Biochemist: The target is the MutT protein (7,8-dihydro-8-oxoguanine-triphosphatase) from Parcubacteria group, and its sequence is MKEYLGVAAIIVYDRKLLLMLRDNFARRHPGRWALVGGKLEPGENFDAAIRRELKEEIGIVPEQLVEIAEYAHIDPDAAGKWSKFYFSVLTKDEYDKINKGEEGEKIDFFSIEELADLNPVGLILQNPERLEILKKMITTQKPISGL
The binder is a 74-residue minibinder, and its starting sequence is ETKEERELMNLILRMLMKMKAEVKAEHPEDDDLKVTGEYFKSGGEETDTVTVFTEERTYRKVTYKVKDLPEILA

Modelled complex:
Amino acid sequence: MKEYLGVAAIIVYDRKLLLMLRDNFARRHPGRWALVGGKLEPGENFDAAIRRELKEEIGIVPEQLVEIAEYAHIDPDAAGKWSKFYFSVLTKDEYDKINKGEEGEKIDFFSIEELADLNPVGLILQNPERLEILKKMITTQKPISGL
Amino acid sequence: ETKEERELMNLILRMLMKMKAEVKAEHPEDDDLKVTGEYFKSGGEETDTVTVFTEERTYRKVTYKVKDLPEILA
């Protein structure tokens, strides 16, 4: 059975977090905000995947892109599915070059105060302890272990 | 894959099976019970966690520190 692997990035500029809105029209679930990222293509390594996803979704690949965590989804009937989380603080030039990806997907930067009302989804954003660590990364604009 | 990684995966799988047995005893009518684990590795043994949960229905979800698993499973 083929393992599905994913990548996601915590992208920060001016103490705000970049999130992407899932398409409202194509899904039953209401538009949900999440970290930028996606699944690996067959034969693709993690670094290639995150760079492809960032290029597709926000039009740029940040110069600073640091792996900060690994996650595994473990099923007793199969090998685990692995994902990697990356971190970057954008330069002004990188921020100015951001463009929205495909039609129907929306990206924006949110302050910590705005996150509560967005109800964003994902392994980090929906876990209270991990969310607090993420908030510290946003305010300090530095990677933090322990997610 | 190192020996330590294999041993860790075996501990996590034992934790999954333990929860599955416990939830099955509480909900014997559920023929589709599935238990899943989510492991986070973030650079420190003291901070590594695994969250073990029932997937299709929300009967149980618990997060453990990986370092505590041997004692819990003893």
Every structure and every verdict on binding here is computed, and nothing has been measured. The first mutant is Phe40Val. Phe40 sits on the binder's first strand and packs against the target's Tyr71, Phe85, Arg130 and Leu147. Does the Phe40Val mutant still hold onto the target as well as before?

Structural biologist: No, it is predicted to hold on less well, so the starting design remains the incumbent. The model no longer places the mutant on the target with any confidence, so there are no new contacts to read. Valine is much smaller than phenylalanine and has no ring, so it probably fills less of this site.

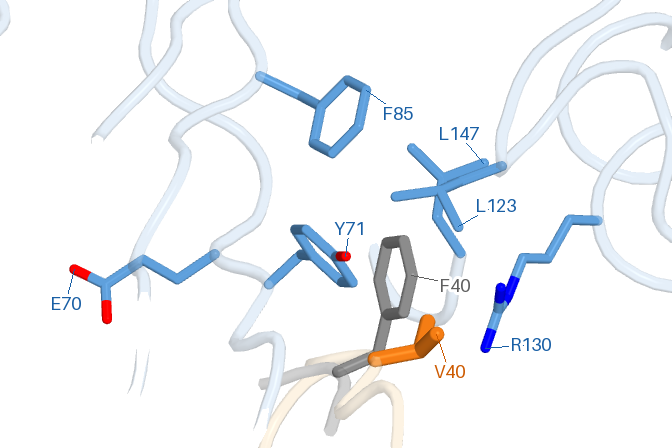
Close-up of Phe40Val laid onto the earlier design's pose, with the old side chain in gray, the new one in orange, and the target's Glu70, Tyr71, Phe85, Leu123, Arg130 and Leu147 in blue. These views use one predicted model apiece and draw its polar contacts as dashes; the description keeps to bonds found in a majority of the models.

Biochemist: Next is Leu16Gln, on the binder's first helix. Leu16 rests against the target's Ile74 and Pro76. What does the substitution do to affinity for the target?

Structural biologist: It lowers it, according to the prediction, and the incumbent stays. The modelled complex becomes too uncertain to assign contacts to Gln16. A likely reason is polarity: glutamine's amide is a poor partner for two nonpolar residues.

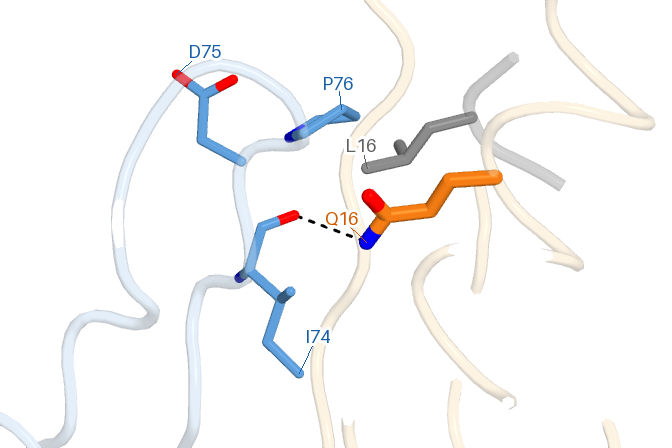
Close-up of Leu16Gln, with the target's Ile74, Asp75 and Pro76.

Biochemist: Now two substitutions together, Leu16Ile/Phe40Gln. Leu16 has the same Ile74 and Pro76 contacts, and Phe40 the same four partners, Tyr71, Phe85, Arg130 and Leu147. Briefly, what happens to binding?

Structural biologist: Predicted binding is impaired, and the incumbent is unchanged. Neither new residue has a contact I could trust, because the pose itself is in doubt. Putting polar glutamine in place of an aromatic ring could well hurt, but the pair was tested together, so the share due to Ile16 stays unknown.

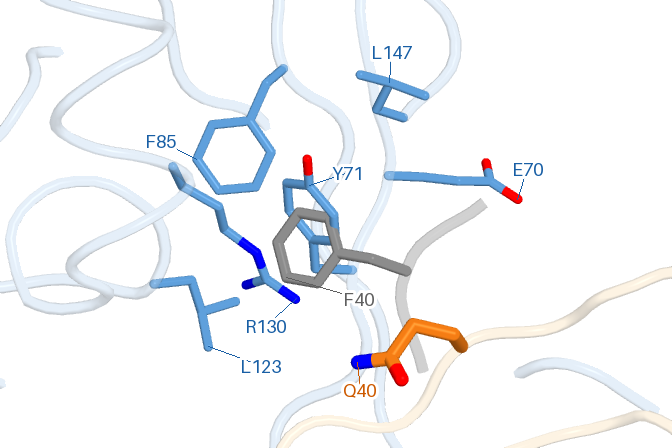
Close-up of Phe40Gln, with the target's Glu70, Tyr71, Phe85, Leu123, Arg130 and Leu147.

Biochemist: Another pair on the first strand: Phe40Leu/Ser42Gln. Phe40 we have covered. Ser42 packs on the target's Gly146, and its side chain hydrogen-bonds to that residue's backbone. Does the double mutant sacrifice binding strength?

Structural biologist: Yes, some strength is predicted to be lost, and the incumbent holds its place. The model gives no dependable placement for Leu40 or Gln42. The contacts don't say which substitution is responsible, so this is no verdict on leucine at position 40 by itself.

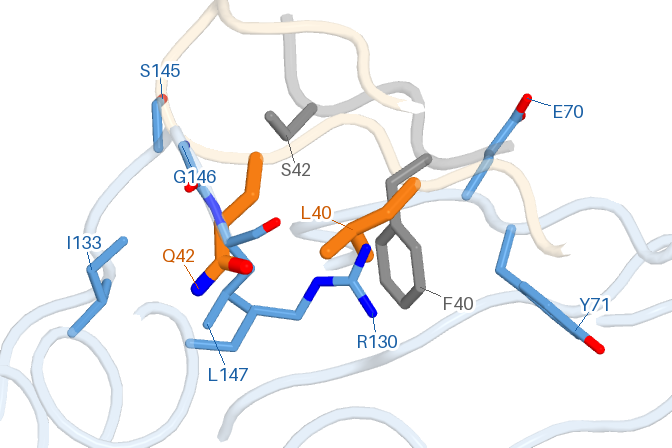
Close-up of Phe40Leu/Ser42Gln laid onto the earlier design's pose, with the target's Glu70, Tyr71, Arg130, Ile133, Ser145, Gly146 and Leu147.

Biochemist: Back to the helix with Leu16Arg, which puts a positive charge where leucine meets Ile74 and Pro76. Does this mutant hold onto the target as well as the incumbent?

Structural biologist: No, the predicted grip is weaker, and the incumbent is kept. Confidence in the docked arrangement is lost again. Arg16 would bring a charge to a nonpolar contact, which probably costs more than its long side chain can repay. That agrees with the result for Leu16Gln.

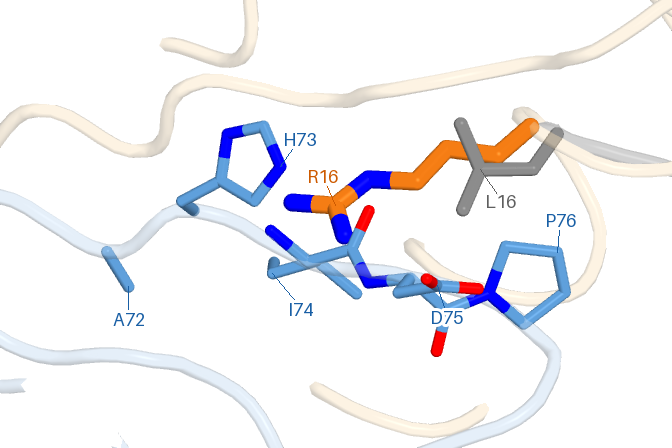
Close-up of Leu16Arg laid onto the earlier design's pose, with the target's Ala72, His73, Ile74, Asp75 and Pro76.

Biochemist: One position along from the middle of that helix is Leu13, which also packs on the target's Ile74 and Pro76. Tell me what Leu13Val does to affinity.

Structural biologist: It leaves predicted affinity about unchanged, so the incumbent is not replaced. Val13 makes only slight contact with Ile74, as expected of a smaller side chain. Elsewhere, the binder's Lys41 gains a salt bridge with the target's Glu70, which may offset the loss.

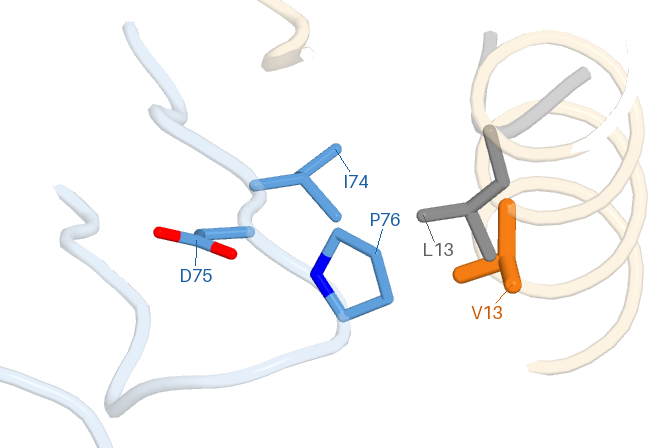
Close-up of Leu13Val, with the target's Ile74, Asp75 and Pro76.

Biochemist: Then take Lys41 itself, on the first strand. In the incumbent it packs on the target's Glu70 and pairs with it backbone to backbone. Briefly, Lys41Glu and binding?

Structural biologist: The substitution is predicted to impair it, and the incumbent stands. No reliable pose comes out of the model. Charge offers a simple explanation: Glu41 would put a second negative group beside Glu70, where the two should repel.

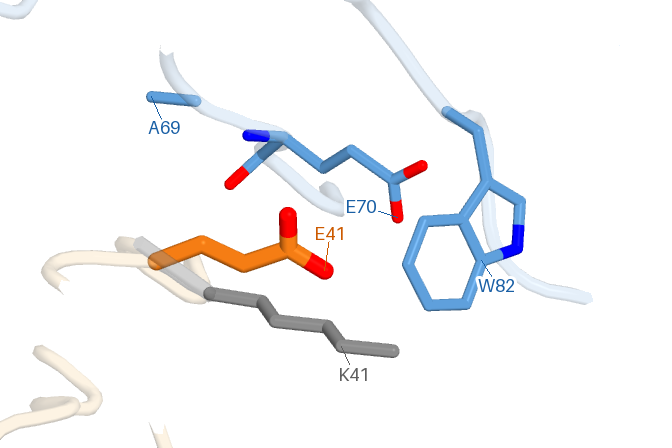
Close-up of Lys41Glu laid onto the earlier design's pose, with the target's Ala69, Glu70 and Trp82.

Biochemist: Suppose the charge is removed rather than reversed, with Lys41Val. The starting contacts with Glu70 are the same. Is binding strength sacrificed?

Structural biologist: Yes, by the prediction, and the incumbent carries on. The mutant's position on the target is again unsettled. Valine would not repel Glu70, but it has no positive charge to attract it either, so the two results together suggest that lysine's charge is useful here.

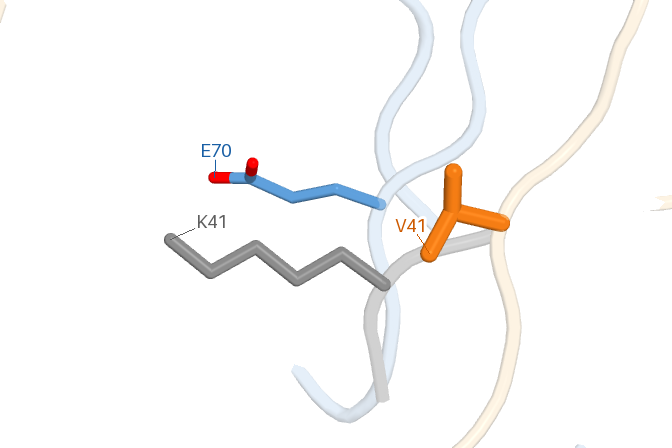
Close-up of Lys41Val laid onto the earlier design's pose, with the target's Glu70.

Biochemist: Glu38 is on the same strand, where it packs on the target's Tyr71 and hydrogen-bonds to it. Does a Glu38Leu mutant hold on as well as before?

Structural biologist: No, it is expected to hold on less well, and the incumbent remains. The computed complex is not certain enough to show what Leu38 touches. Leucine's side chain can't form a hydrogen bond, so the link to Tyr71 is the likely loss.

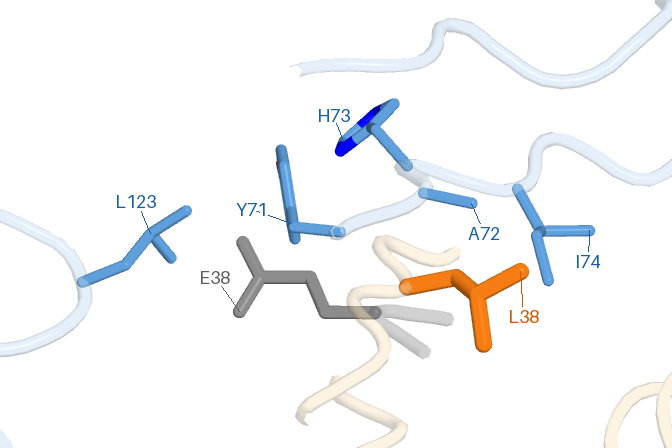
Close-up of Glu38Leu laid onto the earlier design's pose, with the target's Tyr71, Ala72, His73, Ile74 and Leu123.

Biochemist: The next mutant is Ile12Lys/Tyr39Trp. Ile12, on the helix, packs on Ile74 of the target. Tyr39, on the strand, packs on Ala72 and Trp82 and pairs with Ala72 through the backbone. What does the pair do to affinity?

Structural biologist: The model has it lowering affinity, and the incumbent is retained. Neither Lys12 nor Trp39 can be placed securely. A charged lysine facing Ile74 is a plausible problem, but nothing here separates its effect from that of the tryptophan.

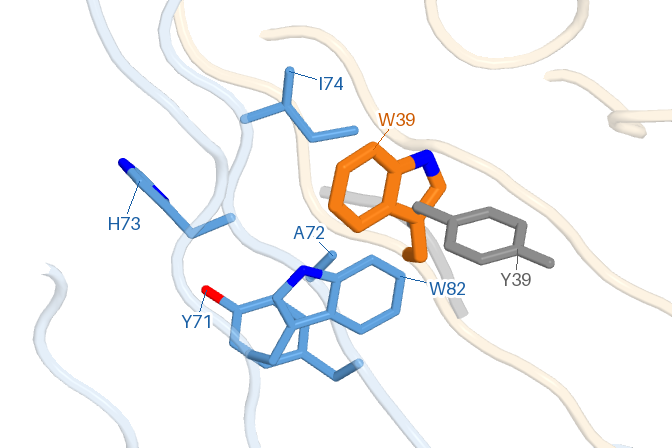
Close-up of Tyr39Trp laid onto the earlier design's pose, with the target's Tyr71, Ala72, His73, Ile74 and Trp82.

Biochemist: Now Ser42Tyr by itself. Recall that Ser42 packs on Gly146 and hydrogen-bonds to its backbone. Briefly, what is the effect on binding?

Structural biologist: A large predicted improvement, and this mutant becomes the incumbent. Tyr42 leaves Gly146 and packs on the target's Ile68, Ala69, Arg130 and Ile133, while its side chain hydrogen-bonds to the backbone of Arg130. Phe40 also gains contact with Ile124, and Gly43 pairs with Ile68 through the backbone. The likely reason is that tyrosine offers both a broad ring and a hydroxyl, where serine has only the hydroxyl.

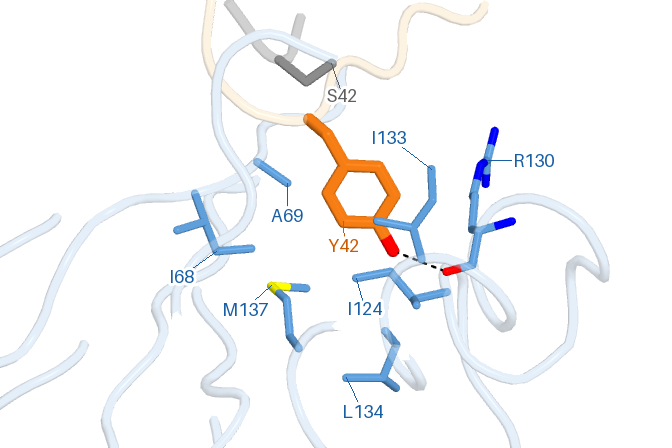
Close-up of Ser42Tyr, with the target's Ile68, Ala69, Ile124, Arg130, Ile133, Leu134 and Met137.

Biochemist: With Tyr42 in place, return to Glu38, which packs on and hydrogen-bonds to Tyr71. Does Glu38Ser sacrifice binding strength?

Structural biologist: Yes, and the predicted loss is large, so the Tyr42 design stays the incumbent. The model can't settle on a pose. Serine is still polar, but it is shorter than glutamate and uncharged, so it probably can't replace the contact with Tyr71.

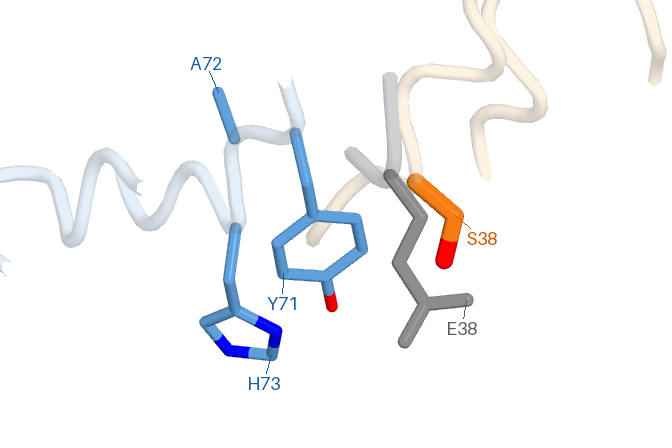
Close-up of Glu38Ser laid onto the earlier design's pose, with the target's Tyr71, Ala72 and His73.

Biochemist: Arg14 is on the helix and has no steady contact with the target. Does the Arg14Gln mutant hold on as well as the incumbent?

Structural biologist: Yes, about as well, by the prediction, and the incumbent is left as it was. Gln14 has no steady contact either. Leu13 loses its packing on Ile74, yet the ranking hardly moves. A residue that doesn't touch the target would be expected to matter little.

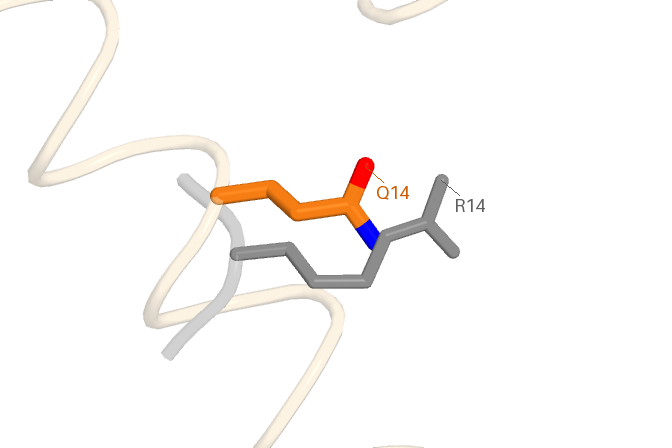
Close-up of Arg14Gln, with no target residue close enough to be drawn.

Biochemist: Next, Phe40Met/Glu46Leu. In the current incumbent, Phe40 packs on the target's Ala69, Tyr71, Phe85, Ile124 and Arg130. Glu46, on the second strand, has no steady contact. Tell me what this does to affinity.

Structural biologist: It lowers predicted affinity by a wide margin, and the incumbent is kept. Met40 and Leu46 both lack a trustworthy placement. The contacts don't explain so large a drop, and the two substitutions can't be told apart.

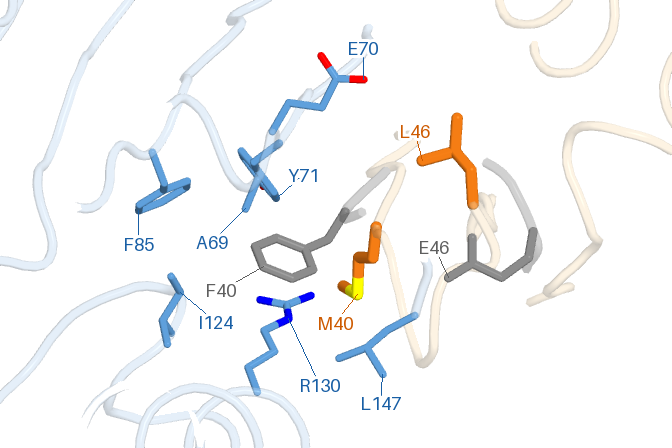
Close-up of Phe40Met/Glu46Leu laid onto the earlier design's pose, with the target's Ala69, Glu70, Tyr71, Phe85, Ile124, Arg130 and Leu147.

Biochemist: Leu16 again, still against Ile74 and Pro76, but this time with an aromatic replacement, Leu16Phe. Briefly, better or worse binding?

Structural biologist: Better, by the prediction, and Phe16 joins Tyr42 in the new incumbent. Phe16 touches the same two residues, Ile74 and Pro76, perhaps covering them more fully with its larger nonpolar ring. Around it, Phe40 gains Glu70, and Tyr42 gains packing on Ile124 and a side-chain hydrogen bond to the backbone of Leu134. In exchange, Leu13 loses Ile74 and Gly43 loses its backbone pairing with Ile68.

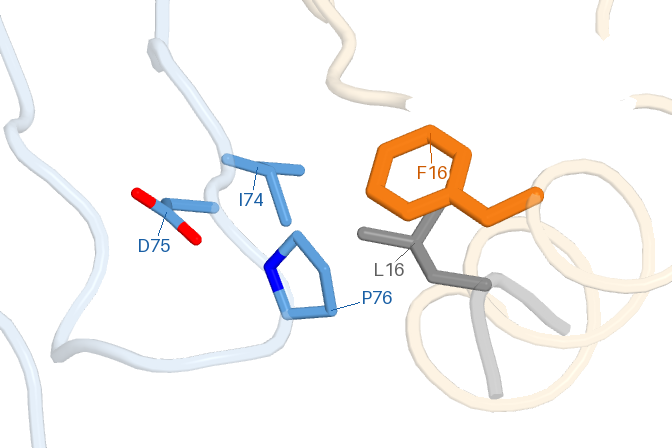
Close-up of Leu16Phe, with the target's Ile74, Asp75 and Pro76.

Biochemist: On that background, consider Phe40Leu/Asp48Leu. Phe40 now packs on Glu70, Tyr71, Phe85, Ile124 and Arg130, while Asp48, on the second strand, has no steady contact. Is strength sacrificed?

Structural biologist: No, predicted strength improves, and the incumbent now carries Leu40 and Leu48 as well. Leu40 keeps only Tyr71 and Arg130, and Leu48 still has no steady contact. Gly44 gains a backbone pairing with Ser145, but Thr47 loses its packing on Ile133 and Thr49 its hydrogen bond to Arg130. The contacts don't account for the gain, and neither substitution can claim it alone.

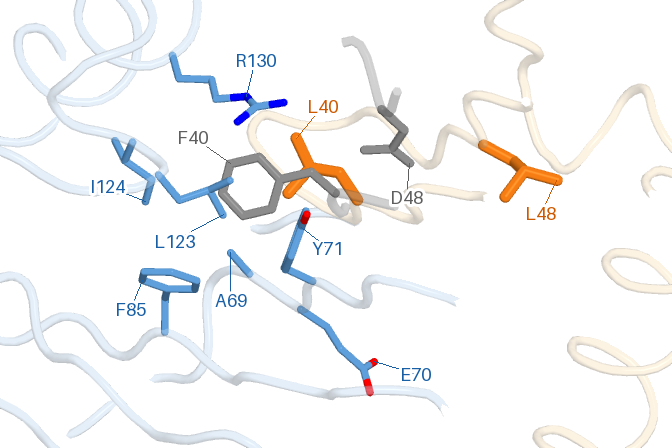
Close-up of Phe40Leu/Asp48Leu, with the target's Ala69, Glu70, Tyr71, Phe85, Leu123, Ile124 and Arg130.

Biochemist: Tyr42 now packs on Ile68, Ala69, Ile124, Arg130, Ile133 and Met137, and its side chain hydrogen-bonds to the backbones of Arg130 and Leu134. Does a Tyr42Phe mutant hold on as well?

Structural biologist: No, less well, by the prediction, and the incumbent keeps Tyr42. Phe42 packs on all six of the same residues but loses both hydrogen bonds. Thr36 picks up new ones, to His73, Asp75 and the backbone of Ile74, which evidently don't compensate. Since only the hydroxyl was removed, it seems to contribute beyond the ring.

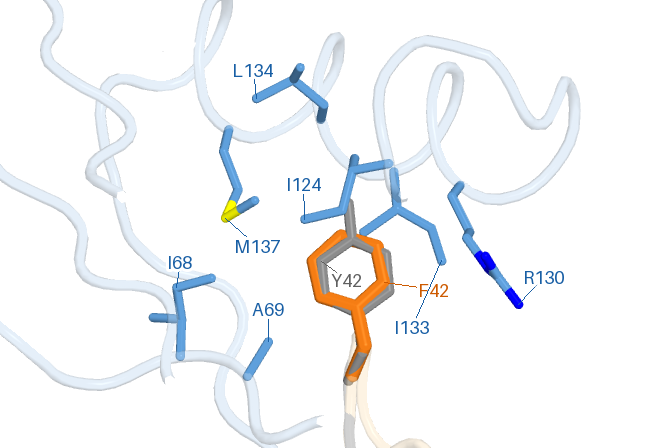
Close-up of Tyr42Phe, with the target's Ile68, Ala69, Ile124, Arg130, Ile133, Leu134 and Met137.

Biochemist: Val35, on the first strand, only grazes the target's Asp75 and Pro76. What does Val35Phe do to affinity?

Structural biologist: It is predicted to lower it, so the incumbent stays. Phe35 adds no more than a slight touch on Ile74 to those same two weak contacts, and Met9 loses its packing on Ile74. The larger ring may disturb the helix's contact without earning a firm one of its own.

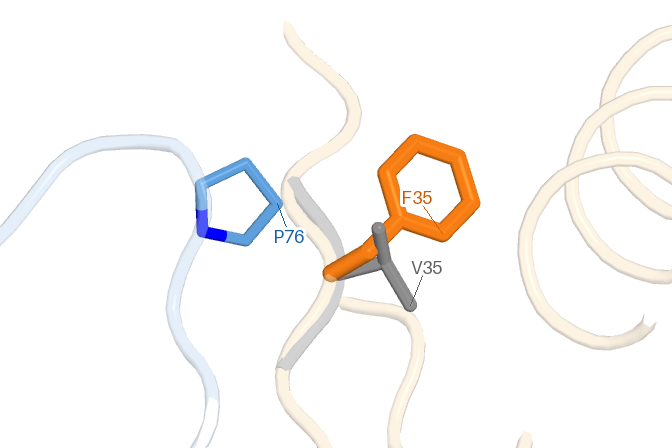
Close-up of Val35Phe, with the target's Pro76.

Biochemist: So which design ranks best overall?

Structural biologist: The one carrying Leu16Phe, Phe40Leu, Ser42Tyr and Asp48Leu, with predicted binding far better than the starting design's. Its sequence is ETKEERELMNLILRMFMKMKAEVKAEHPEDDDLKVTGEYLKYGGEETLTVTVFTEERTYRKVTYKVKDLPEILA

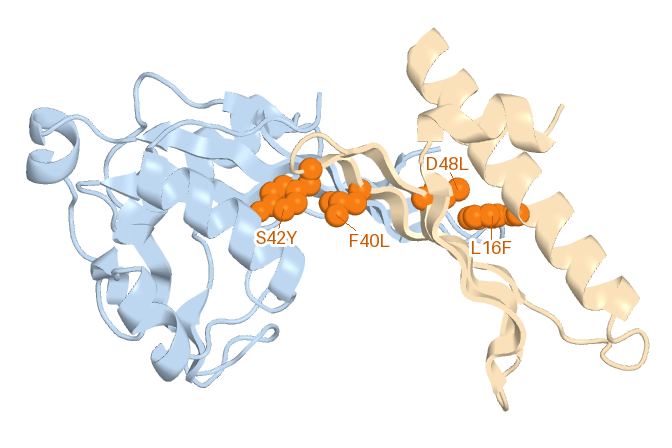
The whole final complex, with the target in pale blue, the binder in pale orange, and the side chains that differ from the start as orange spheres.

Biochemist: What does this target want from a binder?

Structural biologist: The predictions favor a strand laid along the target's Glu70 to Ile74, with a helix covering Ile74 and Pro76. On the strand, position 42 matters most clearly: it wants tyrosine, whose ring packs among Ile68, Ile124, Arg130 and Ile133 and whose hydroxyl adds hydrogen bonds. Phenylalanine there is predicted to be weaker. Position 38 wants glutamate for Tyr71, since leucine and serine both fare worse. Position 41 wants lysine beside Glu70, not glutamate or valine.

On the helix, position 16 favors a large nonpolar side chain, with phenylalanine ahead of leucine; avoid glutamine and arginine. Isoleucine was tried only alongside another substitution. Positions 13 and 14 tolerate the changes tried, while a bulky phenylalanine at 35 is best avoided.

Position 40 is less settled. Valine does worse than phenylalanine, and leucine appears in both a weaker pair and a stronger one, so its value may depend on its surroundings. Positions 12 and 39 were changed only together, so keeping isoleucine and tyrosine there is the cautious choice.